Biochemist: Which surface of the human histone acetyltransferase HTATIP does this nanobody cover?

The target sequence is: GSSGSSGGEIIEGCRLPVLRRNQDNEDEWPLAEILSVKDISGRKLFYVHYIDFNRRLDEWVTHERLDLKKIQFPKKEAKTPSGPSSG

The starting binder is: DVQLVESGGGLVNPGGSLRLSCAASGRTFEVSAMGWFRQAPGKEREFVVAIDPDGLTEDAVSLEGRFTISRDNAKNTVYLQINSLRPEDTAVYYCASILFGNLEGVDSEKRYDYWGQGTLVTVSS

The predicted pose of the binder on its target:
Amino acid sequence: GSSGSSGGEIIEGCRLPVLRRNQDNEDEWPLAEILSVKDISGRKLFYVHYIDFNRRLDEWVTHERLDLKKIQFPKKEAKTPSGPSSG
Amino acid sequence: DVQLVESGGGLVNPGGSLRLSCAASGRTFEVSAMGWFRQAPGKEREFVVAIDPDGLTEDAVSLEGRFTISRDNAKNTVYLQINSLRPEDTAVYYCASILFGNLEGVDSEKRYDYWGQGTLVTVSS
């Protein structure tokens, strides 16, 4: 089915800094991986896992919390398979 | 706007069981973390149990596993199963939600964006 734009999509496997507020009420930008993307009520939401954080901190975030200037797209599978992950 | 409506409270005998329900309005339930708090007469409101959008849970250790949370995203509803009821469980039980939330800090009332009005559970002595 057709959708809007196809270029520059944020997809599963992308990594980028994501804004969060820590226990000291300070902003921080830990690197996170996009695990899922949903569209709810016309708004895209991104399920993120903060690299090296406990998975209990995984959460849905909106676009404004993403540092898109530093996005890292997943590598193509041409050279290495996806690593084994049990997560 | 999210509105939360608790139901299922009432008078129960010690040792009994009760299931509370909390219906949420809107389209964001499936990406919300949900929690239950309670407030006994003359006491501060305290955390009972919470569940994130993926079904992971965290409960207050002092409640010894007698309180089980579950969710049904198709019905926009979260449940609290209370077993082995004791007189000290008498309280108003509140449902609360964290929009786009996880389990971080769920024992703090300030974490929650929306609150229901509560449902009273009375355990006879």

Structural biologist: It covers a strand surface bearing the target's Lys38, Ile40, Leu45, Tyr47 and Trp60, along with Arg20 and a helical stretch from Arg55 to Leu57. All the structures and binding changes here come from a computer model's assessment of each interface, and none is measured.

Biochemist: True or false: D54E with T57D would cost the binder some binding.

Structural biologist: False; it gains predicted binding. In CDR2, the binder's Asp54 hydrogen-bonds to the target's Tyr47, whereas the longer Glu54 rests against that ring. Binder position 57 has no lasting target contact before or after, so the contacts don't explain the gain. This mutant becomes the parent sequence, against which new mutations are judged.

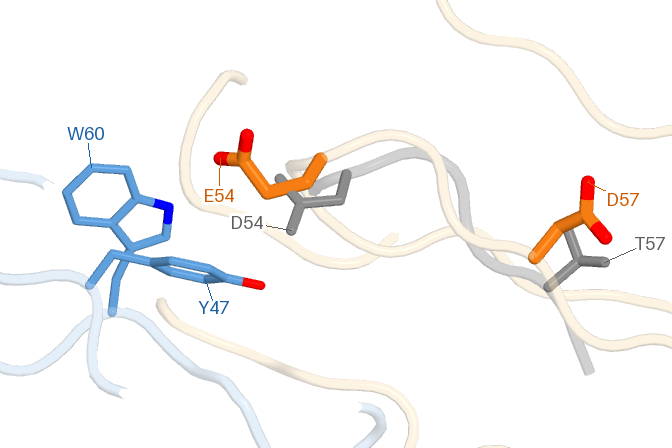
D54E and T57D with the target's Tyr47 and Trp60, showing old side chains in gray, new ones in orange and target residues in blue. These views use one predicted model apiece and draw its polar contacts as dashes; the discussion ignores those that don't recur across predictions.

Biochemist: Can you tell me whether D52S with E54D improves or worsens binding?

Structural biologist: It improves predicted binding greatly, and both mutations enter the parent sequence. The restored Asp54 regains its hydrogen bond to the target's Tyr47, despite lying near the target's Asp58. Ser52 gives up a glancing contact with that tyrosine, and the binder's Leu56 now leans on the target's Arg55. Removing a negative charge at 52 may make Asp54 easier to accommodate, but neither mutation is seen alone.

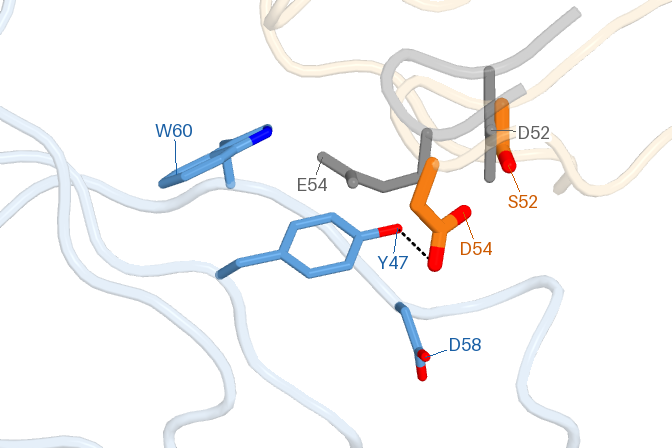
D52S and E54D with the target's Tyr47, Asp58 and Trp60.

Biochemist: Which direction does binding move with F100D?

Structural biologist: Sharply downward in the prediction. Phe100 in CDR3 lies against the target's Leu45 and Trp60. Aspartate makes a backbone hydrogen bond with Trp60 but loses that packing and sits near the target's Glu59. The binder's Pro53 also loses contact with Trp60. A negative charge probably suits neither the hydrophobic patch nor its acidic neighbour, so Phe100 stays.

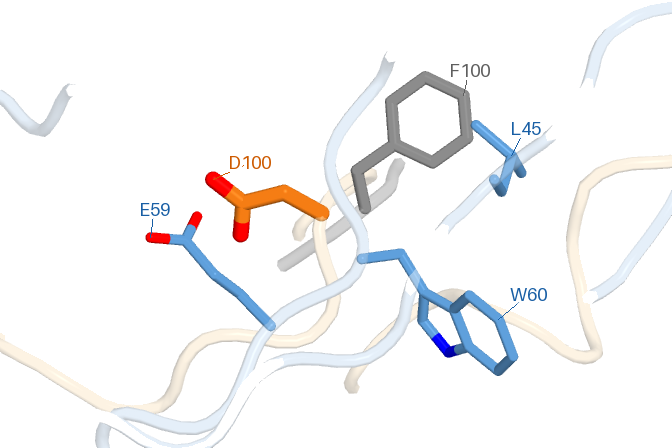
F100D with the target's Leu45, Glu59 and Trp60.

Biochemist: True or false: P53V with D54W would weaken binding.

Structural biologist: True; much of the predicted binding is lost. In the parent sequence, which is kept, Pro53 meets the target's Trp60 and Asp54 bonds to its Tyr47. The mutant cannot be placed reliably. Losing proline's rigidity or adding a bulky ring could disturb CDR2.

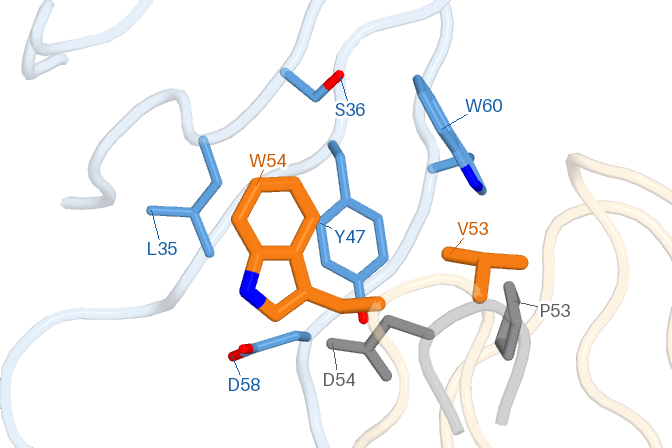
P53V and D54W with the target's Tyr47, Asp58 and Trp60.

Biochemist: Does N102E with E104I improve or worsen binding?

Structural biologist: It worsens modelled binding severely and is dropped. In CDR3, Asn102 hydrogen-bonds to the backbone of the target's Leu57 and touches its Glu59, while Glu104 forms a salt bridge with the target's Arg20. The mutant's position is uncertain, but it plausibly puts one acid beside another while removing the arginine's partner.

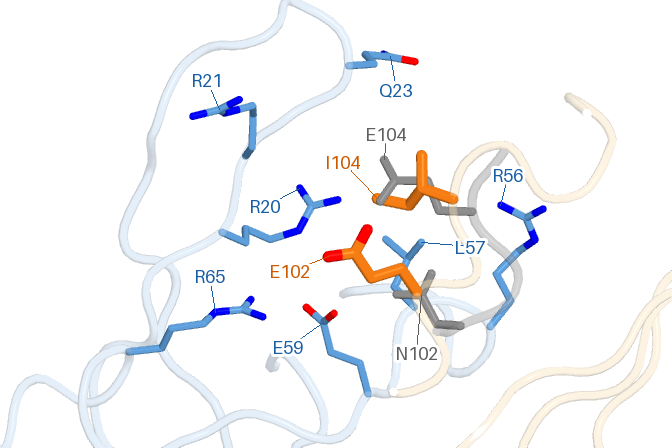
N102E and E104I overlaid on the parent's pose, with the target's Arg20, Leu57 and Glu59.

Biochemist: Which way does binding go with V31W and E58W?

Structural biologist: Far downward, by prediction, so neither is kept. Val31 in CDR1 nestles among the target's Ile40, Leu45 and Trp60, and the binder's Glu58 pairs with the target's Arg56. No dependable arrangement emerges for the mutant. Tryptophan may be too large at the first site, and it cannot supply the charge at the second.

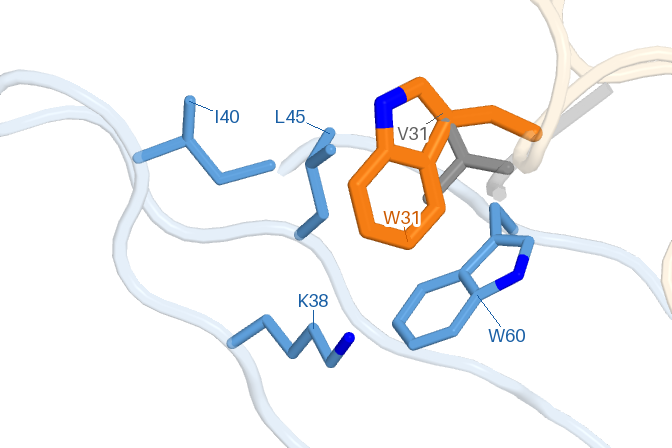
V31W with the target's Lys38, Ile40, Leu45 and Trp60.

Biochemist: True or false: E30D with F100I would cost some binding.

Structural biologist: True; the computed loss is large, and the parent sequence stands. Yet Asp30 in CDR1 keeps the salt bridge to the target's Lys38, losing only glutamate's packing against it, and Ile100 still meets the target's Leu45 and Trp60. Shorter reach or branching near the backbone might matter, but these contacts hardly explain so large a drop.

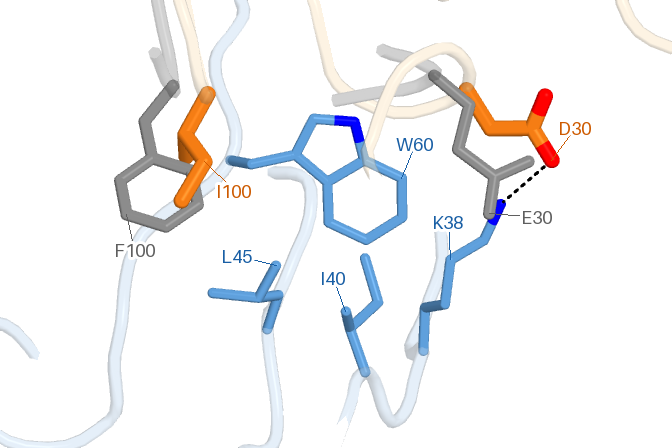
E30D and F100I with the target's Lys38, Leu45 and Trp60.

Biochemist: Is binding better or worse with E104K?

Structural biologist: Much worse in the model. The binder's Glu104 pairs with the target's Arg20 and rests on its Leu57. Lysine loses both interactions and brings a positive charge up to the arginine. Attraction probably turns into repulsion, and Glu104 is retained.

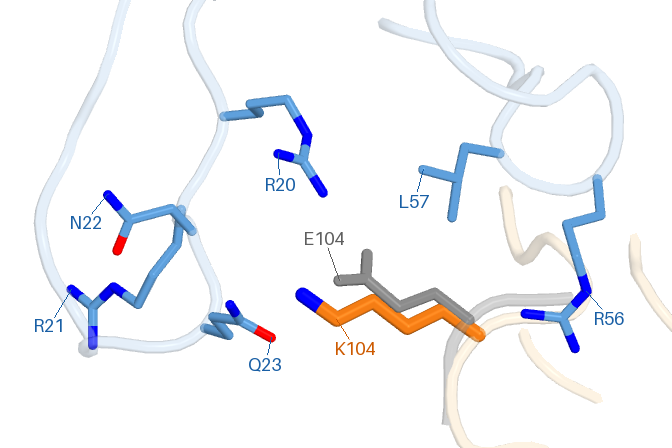
E104K with the target's Arg20, Arg56 and Leu57.

Biochemist: Where does L103G take binding?

Structural biologist: Steeply downward, as predicted, so Leu103 stays. This CDR3 residue lies against the target's Arg56 and hydrogen-bonds to it through its own backbone. Glycine could in principle keep such bonds, but the mutant has no trustworthy placement. The leucine side chain may both supply packing and hold the backbone in position.

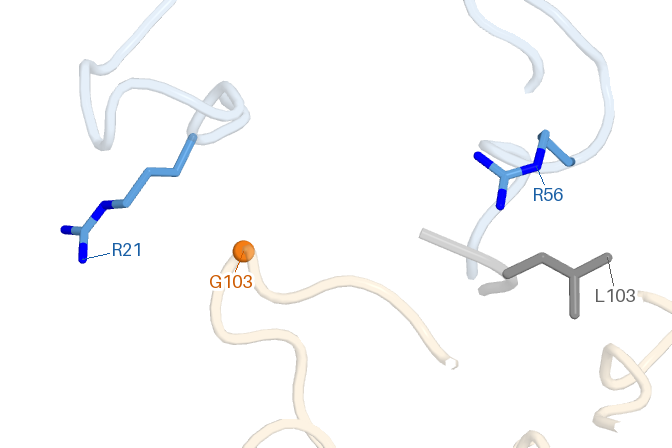
L103G overlaid on the parent's pose, with the target's Arg21 and Arg56.

Biochemist: True or false: the binder would lose binding with E30D and P53M.

Structural biologist: True; predicted binding falls a long way, and both are discarded. Asp30 again keeps the salt bridge to the target's Lys38 without the packing. Met53 reaches the target's Tyr47 as well as Trp60, so an added contact need not mean a better interface. E30D appears in both this pair and the earlier one, which makes it suspect without isolating it.

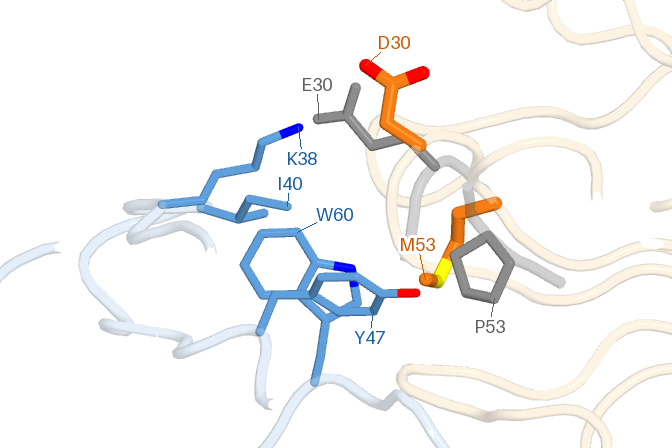
E30D and P53M with the target's Lys38, Tyr47 and Trp60.

Biochemist: Can you tell me whether F100L improves or worsens binding?

Structural biologist: It improves predicted binding, and Leu100 joins the parent sequence. Leucine touches the target's Leu45 and Trp60 just as phenylalanine does, so the contacts alone don't give the reason. A smaller, more adaptable hydrophobic side chain may fit this patch more comfortably than a flat ring.

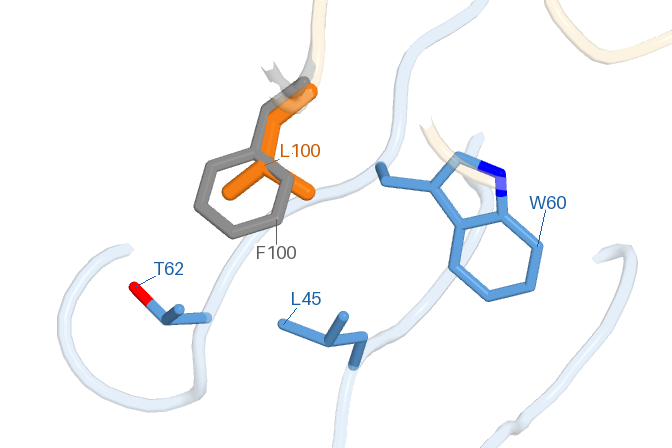
F100L with the target's Leu45, Trp60 and Thr62.

Biochemist: Which direction does binding move with E30L and L100Y?

Structural biologist: Far downward in the model, leaving the parent sequence unchanged. Leu30 loses the salt bridge to the target's Lys38 and only grazes its Trp60. Tyr100 keeps the target's Leu45 and Trp60 and adds Thr62. The missing charge pair, the return of a large ring, or both could be responsible.

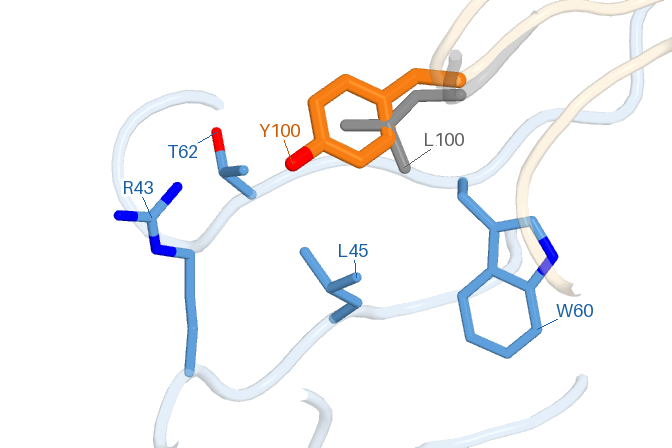
L100Y with the target's Leu45, Trp60 and Thr62.

Biochemist: True or false: D54N with N102L would reduce binding.

Structural biologist: True; a large loss is predicted, and neither is carried forward. In the current parent sequence, Asp54 bonds to the target's Tyr47 and also forms a salt bridge with its Arg55. The mutant's contacts are too uncertain to read. Still, Asn54 lacks the charge for that bridge, and the Leu102 side chain cannot hydrogen-bond to the target's Leu57 backbone, so either could contribute.

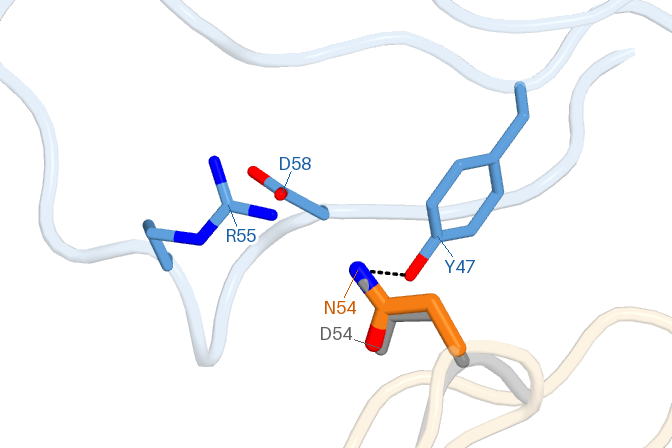
D54N with the target's Tyr47, Arg55 and Asp58.

Biochemist: Does D54L with E104T help or hurt binding?

Structural biologist: It hurts computed binding badly and is set aside. Leu54 settles against the target's Leu35, Ser36 and Tyr47, but forfeits the hydrogen bond and salt bridge. Thr104 loses the target's Arg20 and merely brushes its Arg56 and Leu57. The new packing apparently cannot make up for the lost polar interactions.

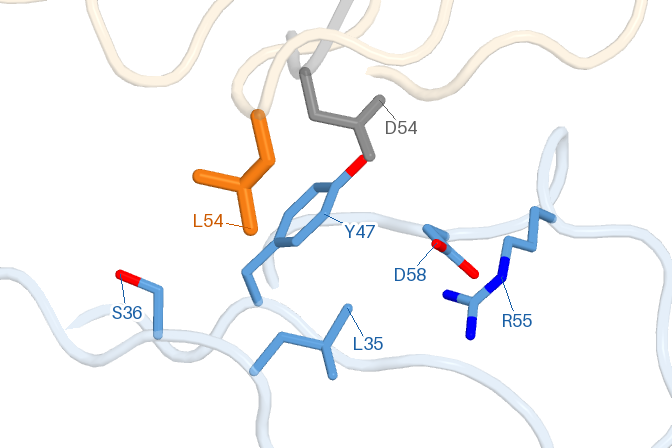
D54L with the target's Leu35, Ser36, Tyr47 and Arg55.

Biochemist: Which way does binding shift with R27L and E30W?

Structural biologist: Downward in the prediction, so the parent sequence holds. In CDR1, Arg27 only skims the target's Ile40 and Ser41, and Leu27 makes no persistent contact. Trp30 lies against the target's Lys38 and Trp60 without a salt bridge. The binder's Glu104 gains the target's Gln23, but Val31 comes away from the target's Ile40 and Leu45, perhaps displaced by its bulky new neighbour.

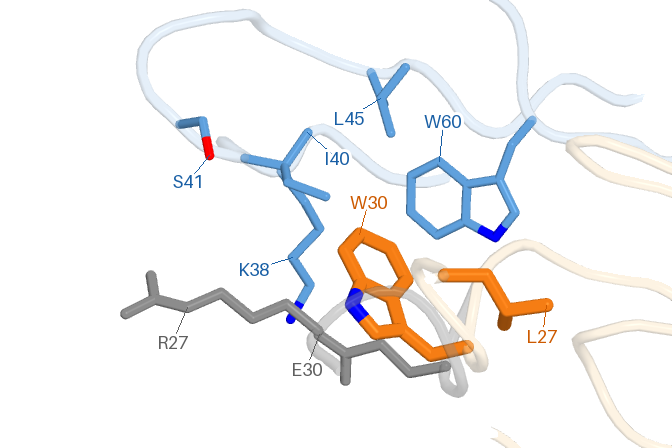
R27L and E30W with the target's Lys38, Ile40, Ser41, Leu45 and Trp60.

Biochemist: True or false: L56K with L100I would cost the binder some binding.

Structural biologist: True; the expected loss is large, and the pair is rejected. Leu56 in the parent sequence rests on the target's Arg55, and Leu100 on its Leu45 and Trp60. The model finds no convincing position for the mutant. Lysine may be repelled by the arginine, and isoleucine may fit less well than leucine, but their effects can't be separated.

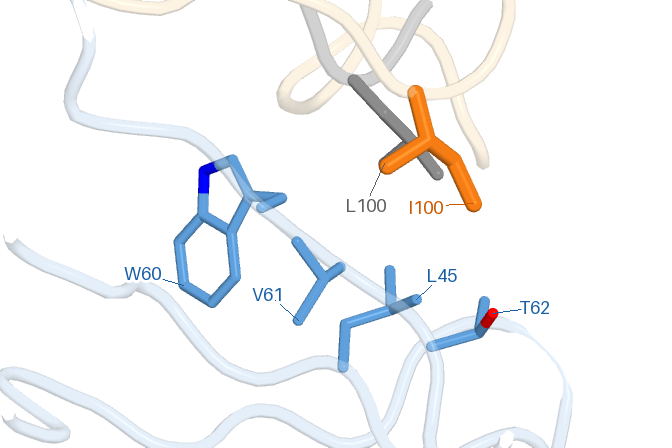
L100I with the target's Leu45, Trp60, Val61 and Thr62.

Biochemist: Which design comes out best overall?

Structural biologist: The one carrying D52S, T57D and F100L, with Asp54 as it began. Its interface is confidently modelled, and its predicted binding is far better than the starting binder's.

Its sequence is: DVQLVESGGGLVNPGGSLRLSCAASGRTFEVSAMGWFRQAPGKEREFVVAISPDGLDEDAVSLEGRFTISRDNAKNTVYLQINSLRPEDTAVYYCASILLGNLEGVDSEKRYDYWGQGTLVTVSS

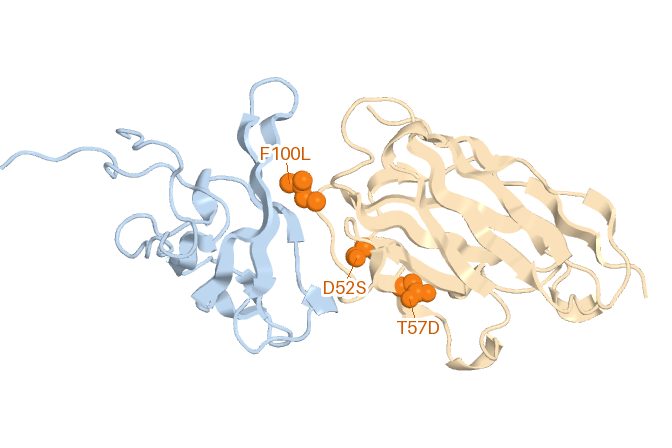
The whole final complex, with the target in pale blue, the binder in pale orange and side chains that differ from the start as orange spheres.

Biochemist: So what does this target want from a binder?

Structural biologist: The predictions favor modestly sized hydrophobic side chains around the target's Trp60, supplied by the binder's Val31, Pro53 and Leu100. They also favor acids facing the target's basic residues: binder Glu30 with Lys38, Asp54 with Arg55, Glu58 with Arg56 and Glu104 with Arg20. The binder's Leu56, Asn102 and Leu103 hold the helical stretch through packing or hydrogen bonds, while Ser52 and Asp57 are carried along without steady contacts.

The clearest evidence comes from single mutations in the binder, which favor leucine over phenylalanine or aspartate at 100, leucine over glycine at 103, and glutamate over lysine at 104. Less directly, the paired mutations argue against replacing Glu30, Pro53 or Asn102, removing the charge at 54, putting lysine at 56, or crowding CDR1 and CDR2 with tryptophan.